Biochemist: What is the target, and where does the binder sit?

Structural biologist: It is an EfeO-type cupredoxin-like domain-containing protein from Chloroflexota, possibly just one domain of it. The site spans strands, loops and a little helix, mixing hydrophobic and acidic side chains. Every structure here, and every gain, loss or tie, is a computational estimate rather than a measurement.

Biochemist: The target sequence is: MRKNLAWLAVASLLSVACFNAEARTVPAPEEIDVSQASASAIHISAKGYQFDLPASSAKAGTIDFVVHNDSLNEHEFVIVPYEGDRYGMPIGEIEPFGGGETKALRVQLQPGSYRFVCLVISVVNGTPKSDMSRGMNAAFEVTR

The starting 64-residue minibinder is: MTAEEFVIEHLGAILSREELQAFLAEVSKRPLTPDEFDRHVRTFQVDPDLRQAVKLKWARYRAR

How do they meet?

Structural biologist: Mainly through the binder's fourth helix, which lies against target Y87, M89, P90, L119, I121 and M132 and reaches the acidic E76 and E93. Each step is compared with the incumbent, the best design so far.

Biochemist: Is the binder's A13I variant predicted to bind less well than the starting design?

Structural biologist: No, better, and it becomes the incumbent. A13, in the first helix, has no steady target contact, whereas isoleucine reaches target I121, plausibly extending the hydrophobic interface. Binder L50 also gains target K129 and S130. Near target R86, the binder loses both D35's salt bridge and K55's like-charge encounter.

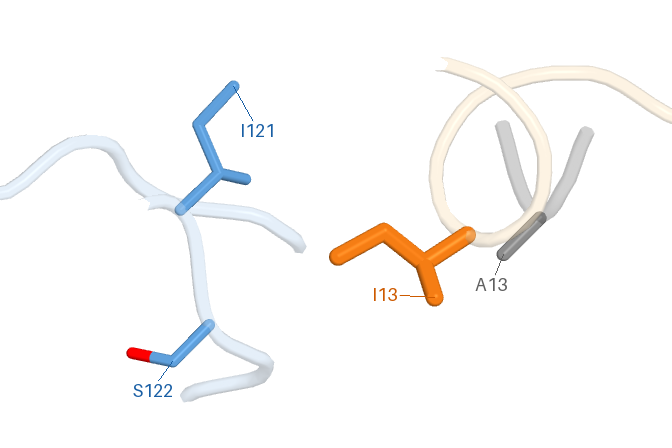
A13I beside target I121 and S122, with the old side chain gray, the new one orange and target residues blue. Dashes in these pictures mark polar contacts in a single prediction; the text follows the consensus of the predictions, so the two can differ.

Biochemist: Is it true that L50R with A59G would leave binding unaffected?

Structural biologist: No, predicted binding drops sharply. In the fourth helix, L50 nestles against target I121, P128, K129 and S130, and A59 against M89. The variant cannot be placed reliably. Arginine brings charge to a largely nonpolar contact and glycine can loosen a helix, so either could be responsible.

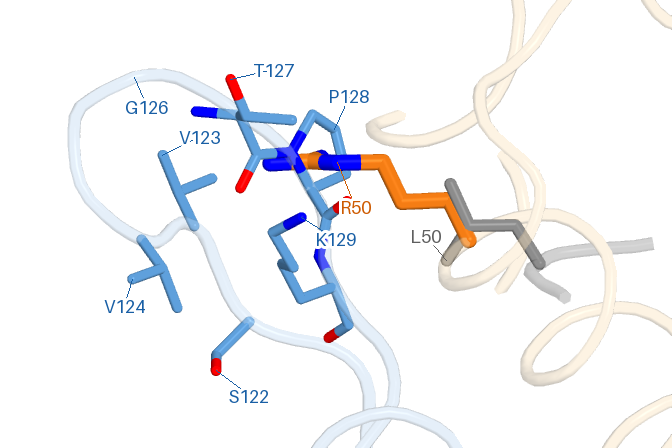
L50R laid onto the incumbent's pose, near target V123, P128 and K129.

Biochemist: What is your verdict on R60W: a help, a hindrance or neither?

Structural biologist: Neither, by prediction, so the incumbent stays. R60, late in the fourth helix, forms salt bridges with target E76 and E93. Tryptophan gives those up but lies along P90, I91, G92 and E93, hydrogen-bonding to E93. Binder Q52 also gains target M132, and A59 gains P90. The added packing seems to offset the lost charge pairing.

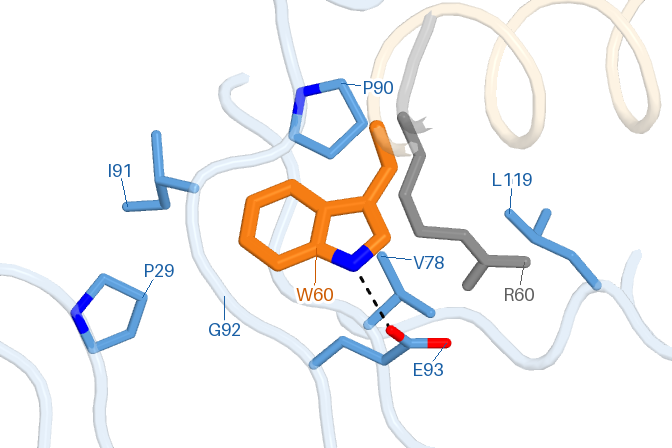
R60W with target P90, I91, G92 and E93.

Biochemist: Claim: the I14M and R60H variant binds about as well as the incumbent. True or false?

Structural biologist: False; it is predicted to bind far worse. I14, in the first helix, rests on target P128, while methionine only grazes I121, and binder I13 loses I121. Histidine touches target P90 and hydrogen-bonds to E93 but lacks arginine's salt bridges. Both regions change, so the blame cannot be divided.

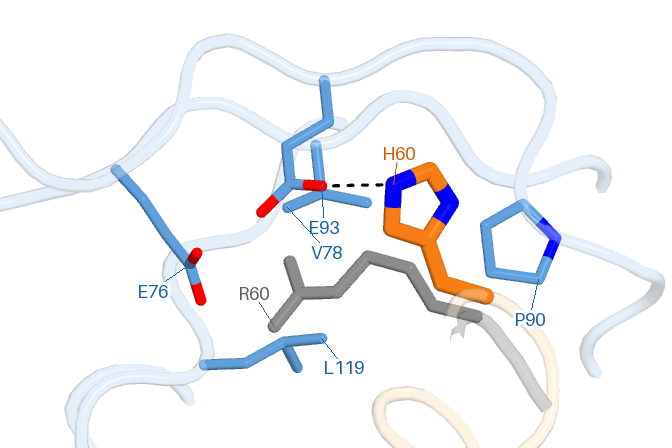
R60H near target E76, P90 and E93.

Biochemist: In deciding what to keep, should we expect T33S to bind worse than the incumbent?

Structural biologist: No, about the same, and it is not carried forward. Neither threonine nor serine at this binder loop position holds a steady target contact, so removing a methyl group probably changes little.

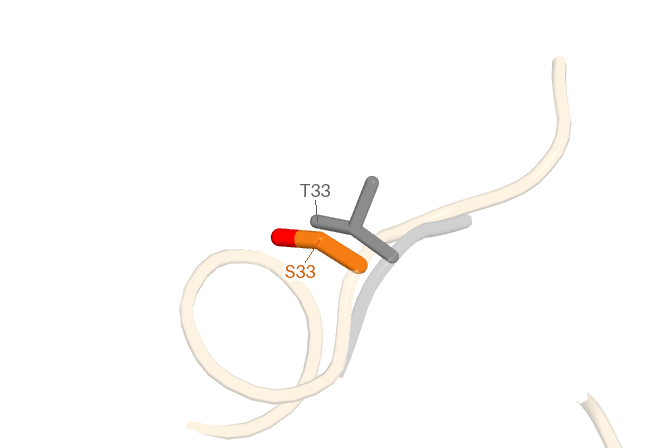
T33S, with no target residue close enough to draw.

Biochemist: Does the L56P variant bind less well than the incumbent?

Structural biologist: Yes, far less well in the prediction. L56, in the fourth helix, sits among target Y87, P90, L119 and M132, a patch well suited to leucine. With proline, no dependable binding arrangement emerges. It probably both underfills the patch and distorts the helix, since it cannot donate a backbone hydrogen bond.

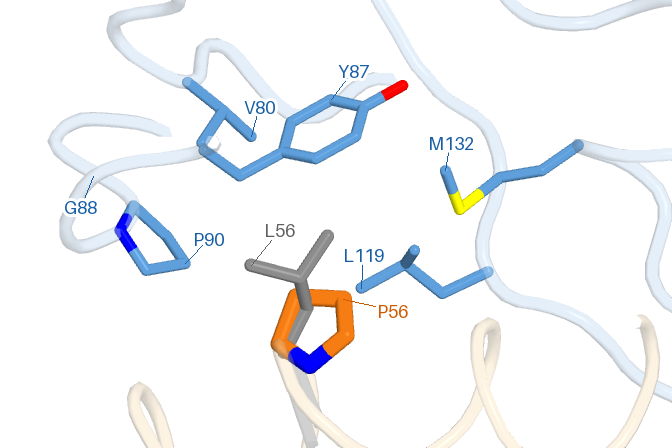
L56P laid onto the incumbent's pose, near target Y87, P90, L119 and M132.

Biochemist: Would Q52N leave binding unaffected?

Structural biologist: No, binding is expected to drop. Q52, a turn before L56, leans on target Y87, and the shorter asparagine still does. However, binder I13 loses target I121, and D35 and K55 return to R86. Shortening the side chain may subtly reseat the binder, though the local contact does not explain the loss.

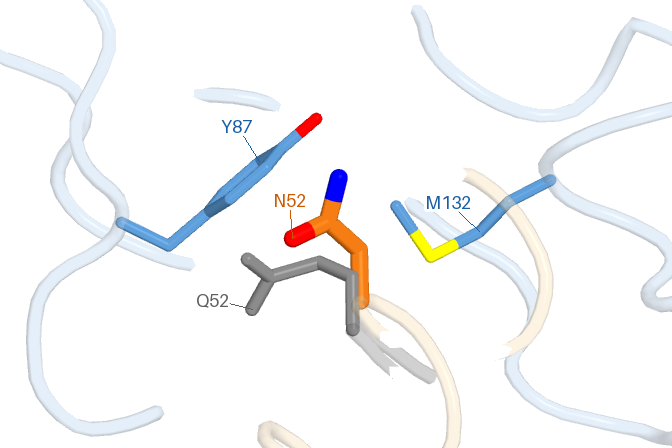
Q52N beside target Y87 and M132.

Biochemist: Is Q52F with R60V a help, a hindrance or neither?

Structural biologist: A predicted hindrance. Phenylalanine holds no steady target contact, and binder L56 loses Y87. Valine touches target P90 and E93 but cannot form salt bridges. Binder K57 now pairs with E76 and A59 reaches P90, apparently without making up the difference. This step cannot separate the two mutations.

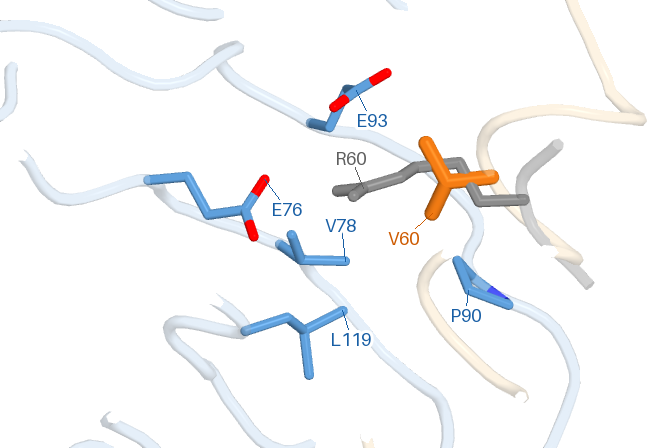
R60V near target E76, P90 and E93.

Biochemist: True or false: I14Y and the incumbent bind about equally?

Structural biologist: False; the variant's computed binding is far worse. Tyrosine keeps isoleucine's contact with target P128, but binder I13 loses I121, L50 loses K129 and S130, and D35 and K55 again approach R86. The changes that came with A13I are undone, perhaps because the ring fits this spot poorly and displaces its neighbours.

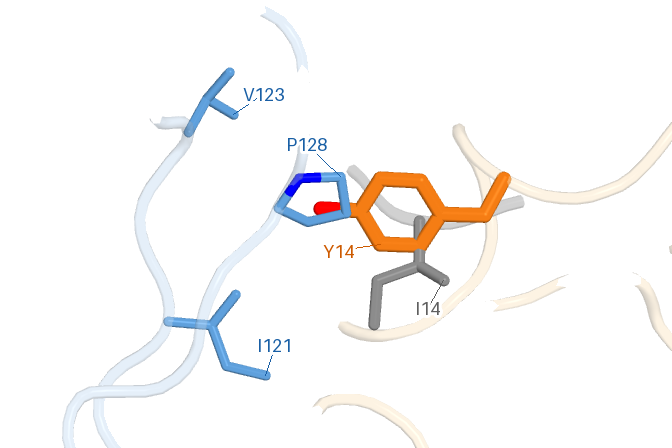
I14Y beside target I121, V123 and P128.

Biochemist: For our shortlist, should L56Y with R60K bind worse than the incumbent?

Structural biologist: Yes, far worse by prediction, and its position on the target is uncertain. Lysine preserves the positive charge facing target E76 and E93, while tyrosine puts a large, polar-tipped ring where leucine fits among Y87, P90, L119 and M132. I suspect the tyrosine, but it is not tested alone.

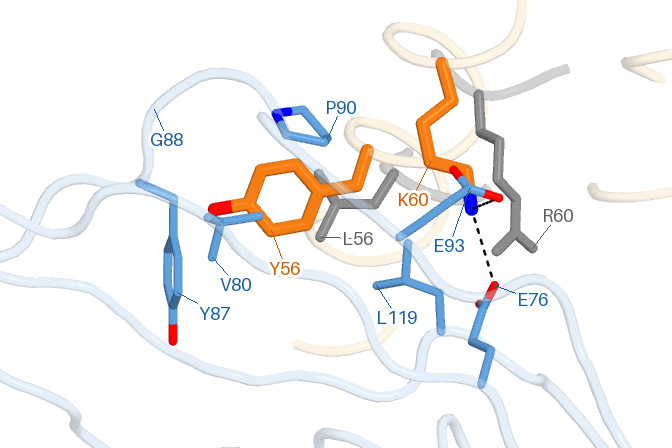
L56Y and R60K near target E76, Y87, P90, E93 and L119.

Biochemist: Does Q52Y bind less well than the incumbent?

Structural biologist: Yes, the modelled binding is much weaker. Tyrosine touches target Y87 as glutamine does, but the binder shifts and its L56 loses target P90 and M132. A ring here seems to pull that leucine off part of its patch.

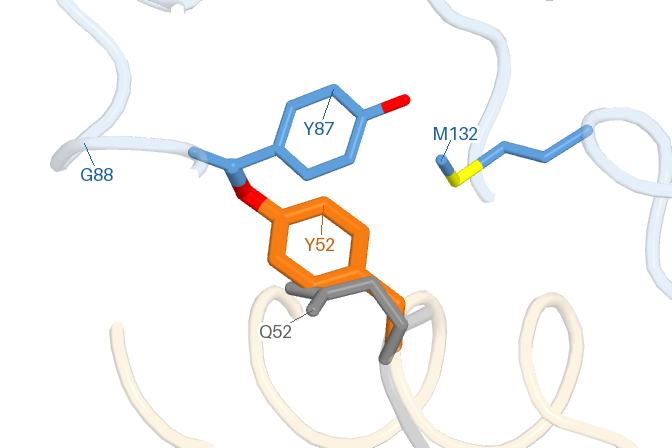
Q52Y beside target Y87, G88 and M132.

Biochemist: Is it true that Q52F alone would leave binding unaffected?

Structural biologist: No, predicted binding falls steeply. Phenylalanine keeps target Y87 and adds M132, the very residues binder L56 loses, suggesting that they compete for one surface. The drop is larger than with R60V alongside, so these effects may not simply add.

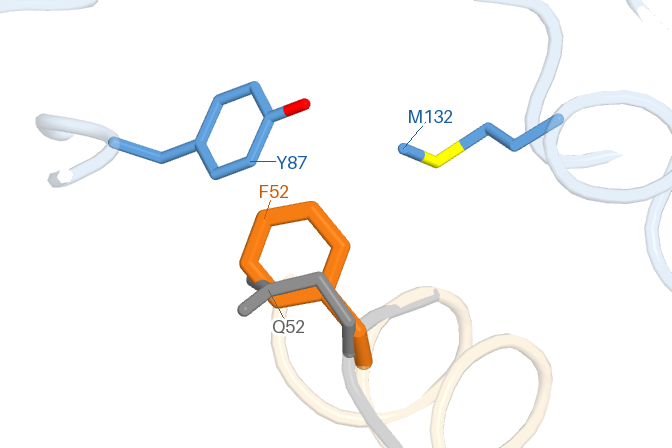
Q52F beside target Y87 and M132.

Biochemist: And your verdict on R60E?

Structural biologist: A hindrance, according to the prediction. Glutamate touches target V78 and P90, but replaces the salt bridges with negative charge close to E76 and E93, which probably repels. Binder K57 pairs with E76 and A59 gains P90, perhaps softening the loss.

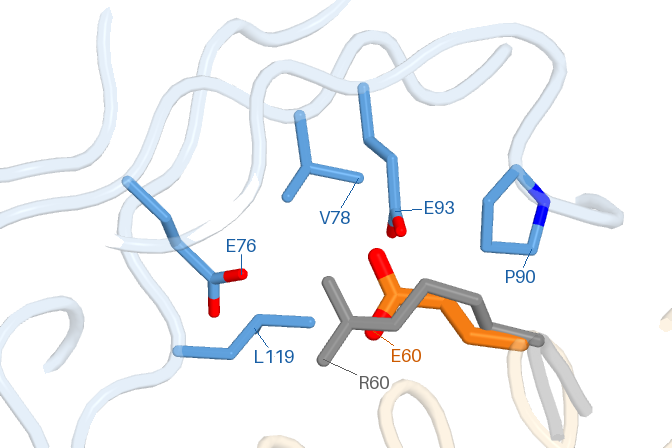
R60E near target E76, V78, P90 and E93.

Biochemist: Claim: Q52W with L56M binds about as well as the incumbent. True or false?

Structural biologist: False; it is expected to bind far worse. Tryptophan spreads from target Y87 onto L119 and M132, while methionine keeps only P90 and L119 of leucine's partners. That resembles the competition seen with other rings at 52, although methionine may carry its own cost.

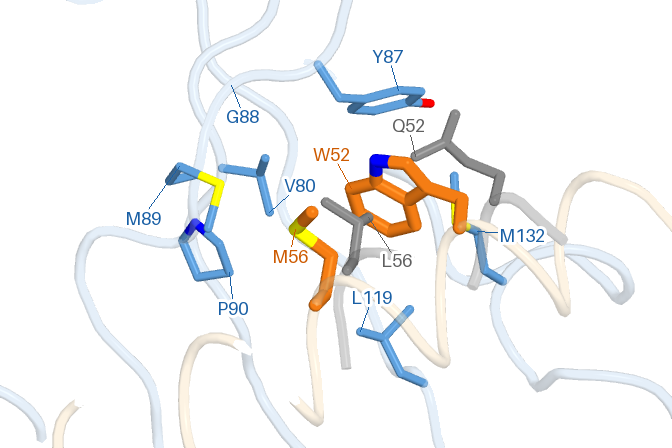
Q52W and L56M near target Y87, P90, L119 and M132.

Biochemist: As we choose what to keep, should V41M with R60W bind worse than the incumbent?

Structural biologist: No, it is predicted to bind better, and it becomes the incumbent. Tryptophan again trades the salt bridges for a stretch of target from P90 to E93 and a hydrogen bond to E93. Binder A59 gains P90 while L56 loses it. Position 41, in the third helix, has no steady target contact as valine or methionine. Since R60W alone is neutral, V41M seems to contribute, by itself or in combination, but the contacts do not show how.

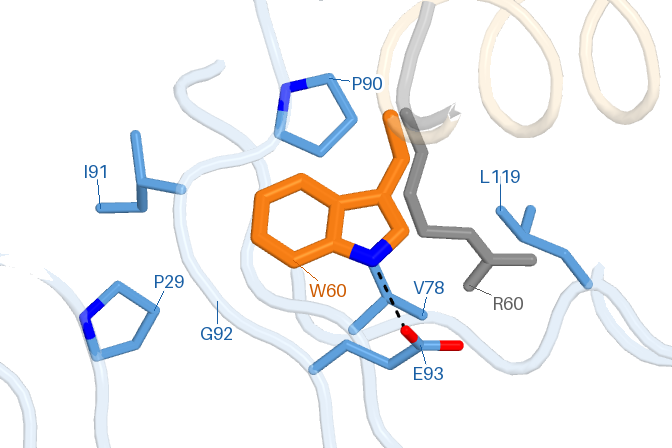
R60W with target P90, I91, G92 and E93.

Biochemist: Does A53L with L56R bind less well than this incumbent?

Structural biologist: Yes, far less well by prediction. A53, in the fourth helix, only brushes the target, whereas leucine there reaches V80, Y87, V117, L119 and M132. Arginine abandons L56's hydrophobic contacts, touching G88 and hydrogen-bonding to Y87's backbone. The binder shifts: I13 gains target S122 and V123 and I14 gains I121, but P34 loses M89, D49 loses S133 and L50 loses P128. Crowding at 53, charge at 56 or both could be responsible.

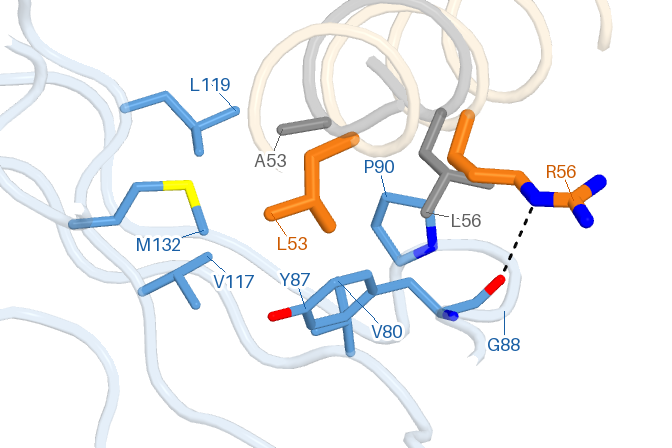
A53L and L56R, with the old binder laid onto the new pose, near target V80, Y87, G88, L119 and M132.

Biochemist: Which design is best overall?

Structural biologist: The one carrying A13I, V41M and R60W. Its modelled interface is confident, and it is predicted to bind far better than the start.

Its sequence is: MTAEEFVIEHLGIILSREELQAFLAEVSKRPLTPDEFDRHMRTFQVDPDLRQAVKLKWAWYRAR

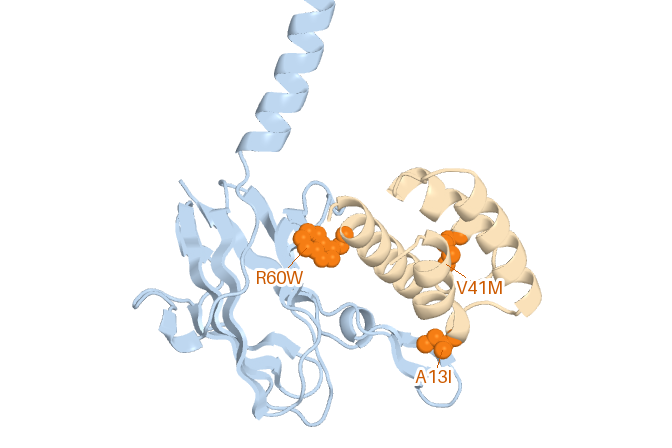
The whole final complex, target pale blue and binder pale orange, with side chains that differ from the start as orange spheres.

Biochemist: So what does this target want from a binder?

Structural biologist: The predictions favor aliphatic side chains on its hydrophobic patches: binder L56 against target Y87, L119 and M132, and I13, I14 and L50 around target I121 and P128. They favor glutamine at 52, beside Y87. At 60, arginine's charge pairing and tryptophan's broad packing do about equally well, and the best design combines tryptophan with M41.

Other contacts in that design are retained or arise without being tested singly. Binder K57 hydrogen-bonds to the backbone of target L119, R64 pairs with E93, P34 and A59 rest on M89, and D49 touches S133.

The predictions disfavor rings at 52 or shortening it to asparagine, tyrosine at 14, proline at 56 and negative charge at 60. Other replacements at 14, 50, 53, 56 and 59 fare badly too, though only in pairs. Above all, they disfavor added bulk that wins a contact by displacing a well-seated neighbour.